Substitutions in a nanobody against an N-acetyltransferase

The surface this nanobody covers on its target, an N-acetyltransferase, spans strands bearing histidines and an isoleucine, a glycine-rich loop running into a helix, and a patch of phenylalanine, proline and arginine side chains. None of these binders has been made or tested, so every structure and binding outcome is a computed prediction.

The target sequence is: MALRVADNPGKSRFEIFDAAEEGGAEEVAGFAEYHLYRDQIAFIHTEVDPRFGGRGLGGALARAALDAARERELAVLPFCPFIRGWIGKHPEYVDLVPEGERPRFGF

The starting nanobody is: QLQLVESGGGLVQAGGSLRLSCTASGSSYDMGWFRQGPGKEREFVAYILRIGGPAYYADSVKGRFTISRDNAKNTLYLQMNSLKSEDTAVYYCAAYKVSGDDATTVWGKGTRVTVSS

The predicted pose of the binder on its target:
Amino acid sequence: MALRVADNPGKSRFEIFDAAEEGGAEEVAGFAEYHLYRDQIAFIHTEVDPRFGGRGLGGALARAALDAARERELAVLPFCPFIRGWIGKHPEYVDLVPEGERPRFGF
Amino acid sequence: QLQLVESGGGLVQAGGSLRLSCTASGSSYDMGWFRQGPGKEREFVAYILRIGGPAYYADSVKGRFTISRDNAKNTLYLQMNSLKSEDTAVYYCAAYKVSGDDATTVWGKGTRVTVSS
Repeated sequence: MALRVADNPGKSRFEIFDAAEEGGAEEVAGFAEYHLYRDQIAFIHTEVDPRFGGRGLGGALARAALDAARERELAVLPFCPFIRGWIGKHPEYVDLVPEGERPRFGF
Repeated sequence: QLQLVESGGGLVQAGGSLRLSCTASGSSYDMGWFRQGPGKEREFVAYILRIGGPAYYADSVKGRFTISRDNAKNTLYLQMNSLKSEDTAVYYCAAYKVSGDDATTVWGKGTRVTVSS
């Protein structure tokens, strides 16, 4: 099973799940917490459970969260350092950050 | 080894003020304040970038709380004014570590704030 990322608006976060074991439930392996305001989404807290480290979970989470923001036509404010660093490595996502905000985040 | 030590919590009447401090050992990191009220999940309060600049706040505290940092002392502050009973919580300092695809948060032990009416 591929990794699954889902929006949990009740907790204001995107969640990445590990593959479910046979007969077992999926568990949240990481999340990207956000704050919505008007046409903007601010990413404020990202974690990946260290037990799942080194598996590309953080990158998959960032890509899915940013792709969702683009689909919803939300501007991105990447306060959390993980997503900000990920955007720096994937400059095709810089256009999600409002042009006037880019210097604030180092773009 | 990064360690975070909070201080400044206590009992205060509604409308009062407190100033929380968090001293970090080692290198400078992006940092923030979170809190956990009774029976609730930990929630975001305020964020400040390692390089400084404008802070970001949860809607519930905008205009009342001010986050700041003194990089020479590796210390993060939270000035809390006009406190309300709903601000009662354990307040946690957080520092963010990023390595490749890994993202982890180092948490302090927390400092309790109780706002009485």

Residues are numbered sequentially along each chain, without an antibody numbering scheme. Each candidate is built on the current lead and compared with it, beginning with the starting nanobody.

1. What happens with D30W and Y47M together? The binder's D30 forms a salt bridge with target R84 and rests on P81, while its Y47 lies against target F79 and C80 and hydrogen-bonds to the F79 backbone. The candidate is predicted to bind much more weakly and is set aside. It cannot be placed reliably on the target. Tryptophan lacks the charge and methionine the hydroxyl, and either loss could matter.

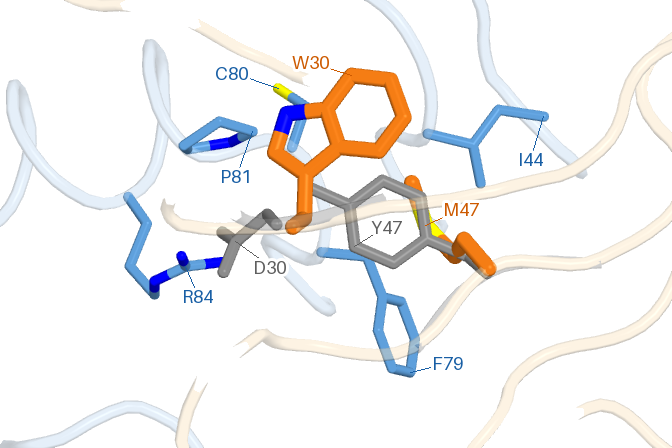
D30W and Y47M laid onto the earlier pose near target F79, C80, P81 and R84, with old side chains gray, new ones orange and target residues blue. In every panel, a dashed line is a polar contact in that particular model; the text follows the consensus of the predictions, so the two can differ.

2. How do larger aromatic side chains fare, with Y47W and L49Y? The binder's Y47 contacts target F79 and C80, whereas its L49 only grazes target F79, R84 and R104. These substitutions are expected to hurt, and neither is kept. The modelled placement is uncertain, so crowding between the enlarged side chains is only a possible explanation.

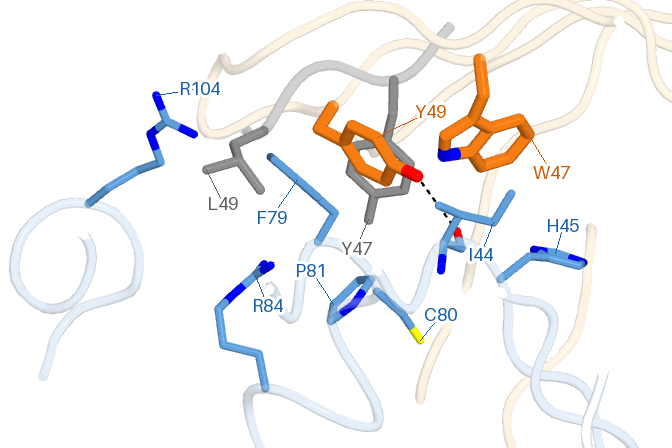
Y47W and L49Y near target F79, C80, R84 and R104.

3. What if aspartates give way to neutral residues, through D30N and D102Y? The binder's D30 pairs with target R84, and its D102 hydrogen-bonds to the backbone of target G54. This candidate is predicted to bind far more weakly, leaving the current lead in place. No dependable pose emerges. Asparagine has nearly the shape of aspartate but cannot form a salt bridge, a plausible cost, although the tyrosine may also contribute.

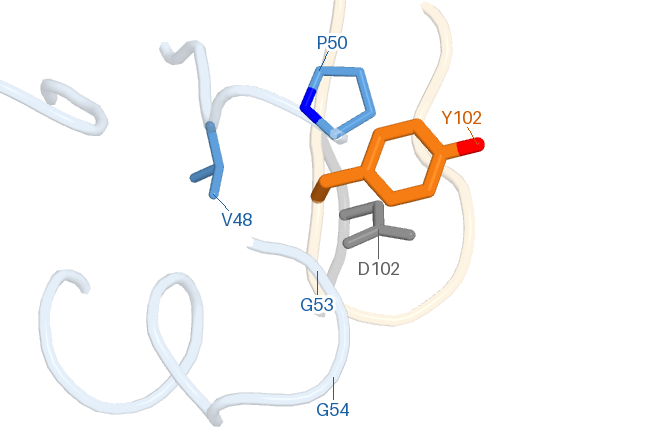
D102Y beside target V48, P50, G53 and G54.

4. What does T105D do on its own? The binder's threonine hydrogen-bonds to target H45 and E47 and also sits against E47. The substitution is expected to hurt badly and is dropped. The new contacts cannot be assigned with confidence, but chemistry suggests a reason: a hydroxyl that can donate a hydrogen bond to glutamate becomes a carboxylate that would repel it.

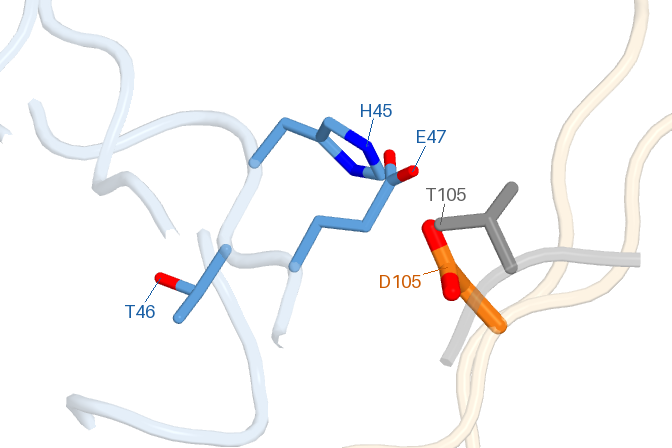
T105D with target H45, T46 and E47.

5. How does L49W compare with a leucine that only brushes target F79, R84 and R104? Predicted binding is about the same, so the current lead stays. The tryptophan lies against target R84, R104 and F105. Elsewhere, binder Y47 reaches target P81 and binder D101 gains a backbone hydrogen bond with target G58, while binder Y56 loses target A42. There seems to be room for a large ring, but added contact need not bring a net gain.

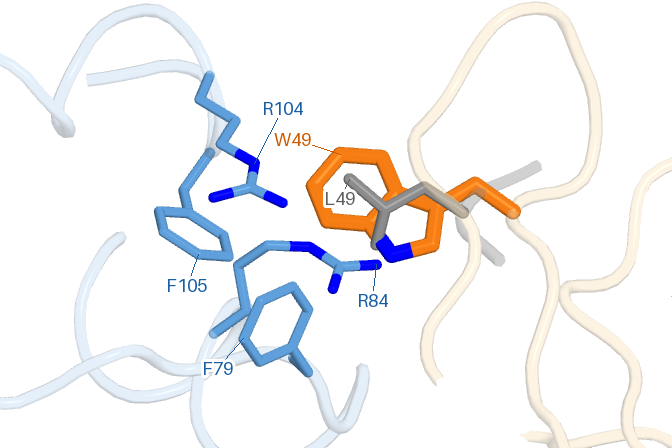
L49W among target F79, R84, R104 and F105.

6. What follows from D102F, which replaces an aspartate hydrogen-bonded to the backbone of target G54? The candidate is predicted to bind more tightly and becomes the current lead. The phenylalanine settles against target P50 and G53, although binder D30 slips off target P81. Proline and glycine offer surfaces that a flat ring can cover, probably a better bargain than partly stripping water from a carboxylate. Since a similar ring is welcome here, suspicion in candidate 3 shifts toward D30N.

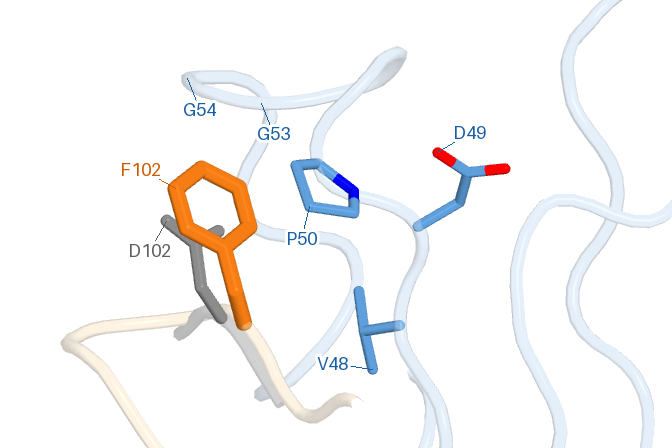
D102F beside target P50, G53 and G54.

7. And the same exchange at another aspartate, D30F? In the current lead, the binder's D30 meets the target through its salt bridge to R84. This substitution is expected to hurt severely, so aspartate stays. The candidate has no well-defined position on the target. With nothing else changed, the loss belongs to position 30, where a bulky neutral ring apparently cannot stand in for the charge pair.

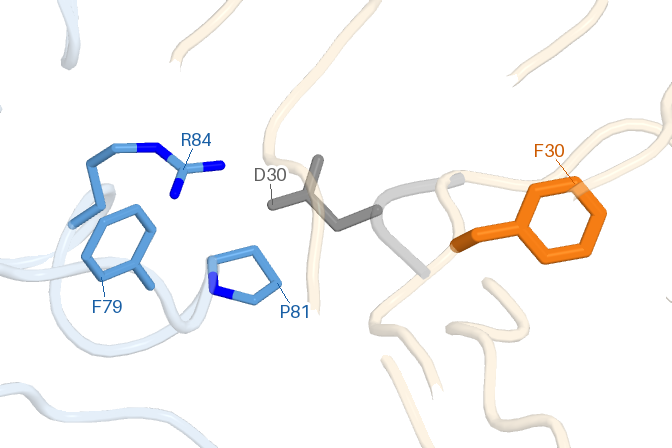
D30F laid onto the earlier pose near target F79, P81 and R84.

8. What comes of pairing P54R with A103I? The binder's P54 hardly reaches target R104. Its A103 nestles against target T46, E47 and F82 and shares a backbone hydrogen bond with V48. The pair is expected to hurt and is not carried forward. The new arginine contacts target F79 and forms a salt bridge with target E101, but lies against the like-charged R104. The isoleucine keeps the packing yet loses the bond to V48, and binder F102 leaves target P50, among other shifts. Repulsion, a displaced backbone, or both may outweigh the gains.

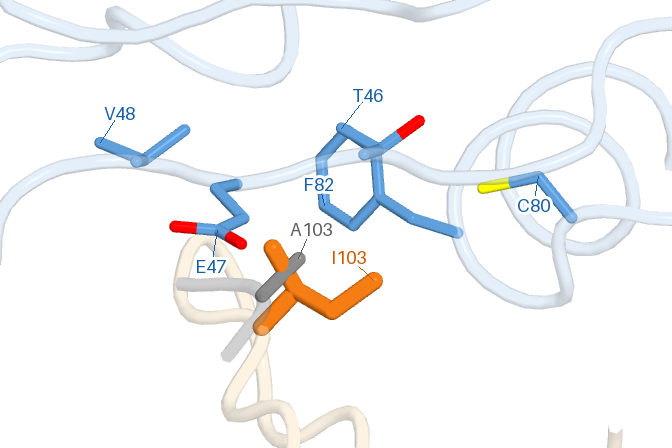
A103I with target T46, E47, V48 and F82.

9. Suppose the substitutions are D30E and A103R: what then? The binder's D30 pairs with target R84, and its A103 sits by target T46, E47 and F82 while bonding to the V48 backbone. The candidate is predicted to bind much more weakly, and the current lead stands. Its pose is too uncertain to read. Glutamate preserves the charge, so an arginine too large for the alanine's space is the likelier problem, though the effects are not separated.

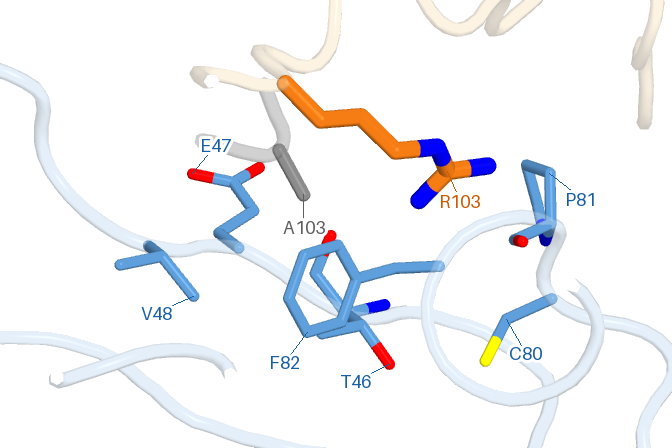
A103R laid onto the earlier pose near target T46, E47, V48 and F82.

10. What about L49M with A55T? The binder's L49 skims target F79, R84 and R104, and the backbone of its A55 hydrogen-bonds to R104. This candidate is predicted to bind far more tightly and takes over as the current lead. Methionine fits against target F79, R84 and F105, while threonine retains the backbone bond. Binder P54 now rests on target R104, and binder D101 on target G58. A flexible methionine may follow this surface better than a branched leucine or rigid tryptophan, but the credit belongs to the pair.

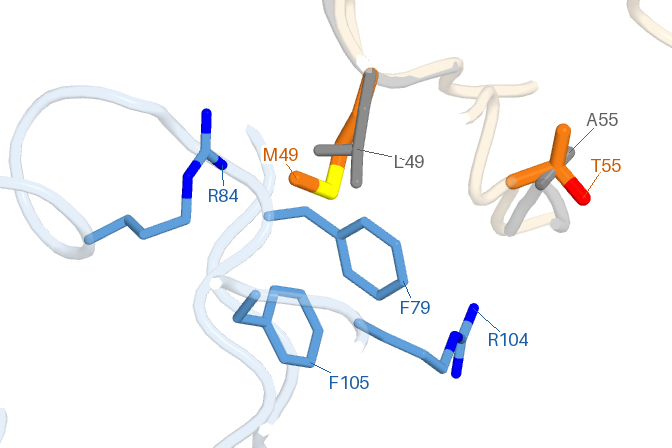
L49M and A55T with target F79, R84, R104 and F105.

11. What is the effect of Y96G? The binder's tyrosine lies against target H45 and P81 and hydrogen-bonds to the backbone of target I44. Removing its side chain is expected to hurt greatly, and the tyrosine is retained. Glycine makes no lasting contact with the target, and binder Y47 loses target C80. The substitution probably leaves a gap in the interface and may also loosen the binder's backbone.

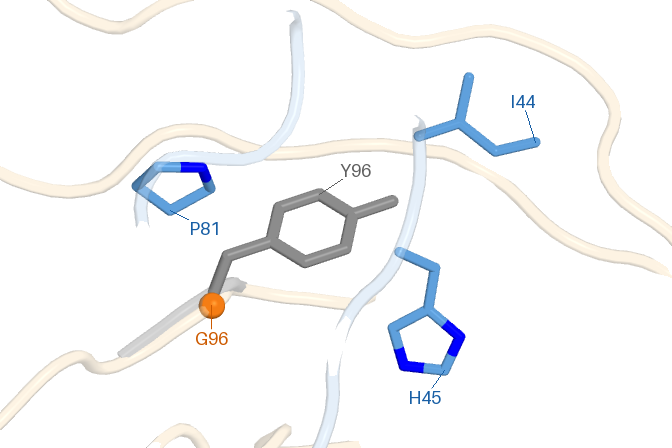
Y96G with target I44, H45 and P81.

12. Does Y96S, with a hydroxyl on a short side chain, give the same answer or a different one? The tyrosine's contacts with target I44, H45 and P81 are again at stake. This candidate too is predicted to bind much more weakly and is discarded. Serine touches target P81, as binder D30 now does, but misses H45 and the I44 backbone, and binder Y47 again loses target C80. The position seems to need tyrosine's ring, both for packing and to carry the hydroxyl far enough.

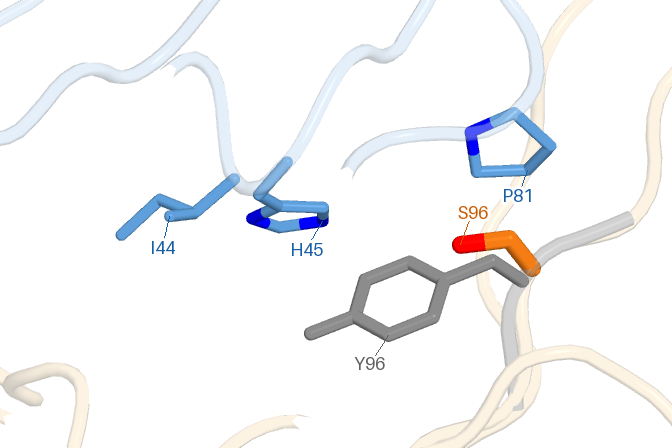
Y96S with target I44, H45 and P81.

13. Where do Y47F and P54S take the design? The binder's Y47 contacts target F79 and C80 and hydrogen-bonds to the F79 backbone, while its P54 leans on target R104. Together they are expected to help, and the candidate becomes the current lead. Phenylalanine keeps only the packing against F79, while serine both touches R104 and hydrogen-bonds to it. Binder D30 regains target P81, and binder M49 loses target F79. The tyrosine hydroxyl appears dispensable here, and the new bond may supply the gain, though neither substitution is seen alone.

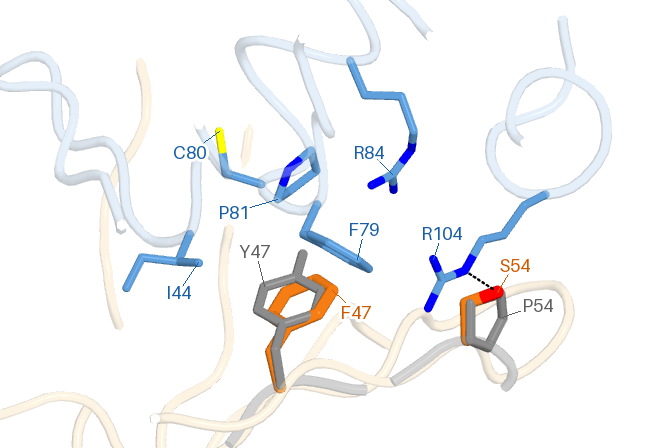
Y47F and P54S near target F79, C80, P81 and R104.

14. How does D30E fare alongside S54P? The binder's D30 touches target P81 and pairs with R84, and its S54 hydrogen-bonds to target R104. The candidate is predicted to bind more weakly, so both residues stay as they are. Glutamate keeps the salt bridge but leaves P81, which binder F47 now touches. Proline rests on R104 without the hydrogen bond. Either loss could explain the outcome. The surviving salt bridge also hints that A103R is the larger burden in candidate 9.

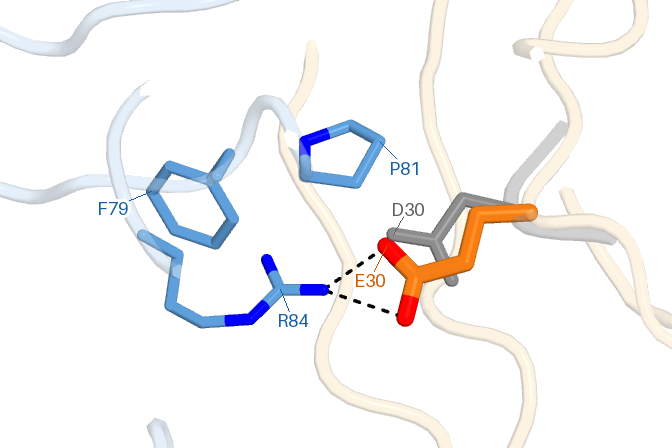
D30E with target F79, P81 and R84.

15. What happens when D101M puts a nonpolar side chain by the target's glycine-rich stretch? The binder's aspartate lies against target G56 and G58 and hydrogen-bonds to the backbone of L57, G58 and G59. The substitution is expected to hurt a great deal and is not kept. Methionine loses these contacts and merely grazes target F82. Target L57 to G59 begin a helix, where exposed backbone NH groups probably cradle a carboxylate in a way that methionine cannot exploit.

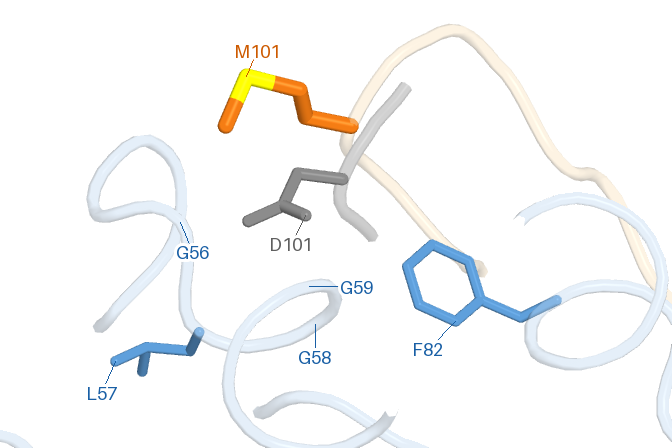
D101M near target G56, L57, G58, G59 and F82.

16. What do S54T and T55P do side by side? Both binder residues hydrogen-bond to target R104, with S54 also lying against it and T55 bonding through its backbone. The candidate is predicted to bind more weakly, and the current lead is unchanged. The new T54 touches R104 and bonds to it through the backbone, while P55 scarcely reaches it. Proline may constrain the loop into a less suitable shape, though the branched threonine could share the blame.

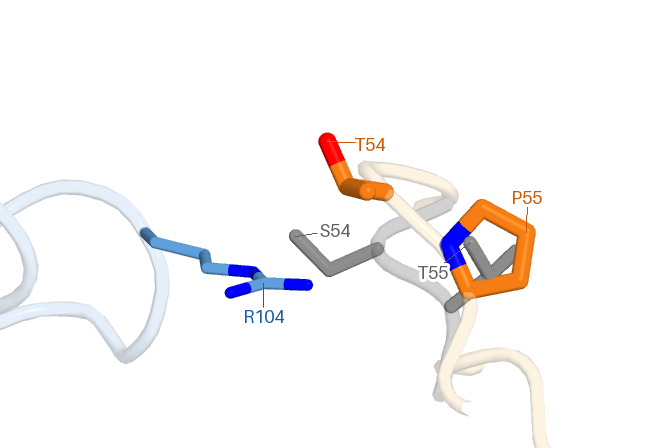
S54T and T55P beside target R104.

The best design overall is candidate 13, which carries Y47F, L49M, P54S, A55T and D102F. It is predicted to bind far more tightly than the starting nanobody, and its interface is modelled with confidence.

Its sequence is: QLQLVESGGGLVQAGGSLRLSCTASGSSYDMGWFRQGPGKEREFVAFIMRIGGSTYYADSVKGRFTISRDNAKNTLYLQMNSLKSEDTAVYYCAAYKVSGDFATTVWGKGTRVTVSS

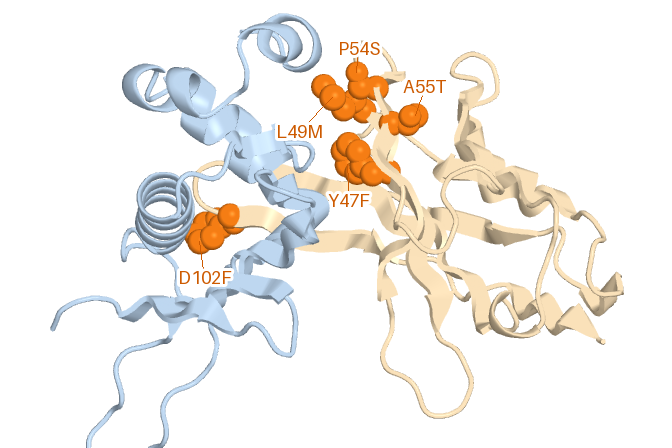
The final complex, with the target pale blue, the binder pale orange and the side chains that differ from the start as orange spheres.

So what does this target want from a binder? The predictions favor polar groups matched to particular partners: aspartate at binder position 30 for target R84, aspartate at 101 for the start of the target helix at L57 to G59, and threonine at 105 for target H45 and E47. They also favor tyrosine at binder position 96, spanning target H45 and P81 and reaching the I44 backbone. Every lone substitution tried at these positions carries a large predicted cost.

Around them, the predictions favor phenylalanine at binder position 102 over target P50 and G53. On the evidence of paired substitutions, they also favor phenylalanine at 47 against target F79, methionine at 49 against target R84 and F105, serine and threonine at 54 and 55 beside target R104, and a small alanine at 103 that lets the backbone meet target V48. The binder's F34, F44, Y56 and W107 add aromatic cover over the target's strands, though no candidate varies them.

The predictions argue against placing a charge beside its like at target E47 or R104, adding bulk at binder position 103, putting proline at 54 or 55, or shortening the tyrosine at 96. Whether a binder aspartate can give way to a nonpolar side chain appears to depend on what it faces: the exchange is expected to help over the target's proline and glycine surface, and to hurt opposite its arginine or the exposed start of its helix.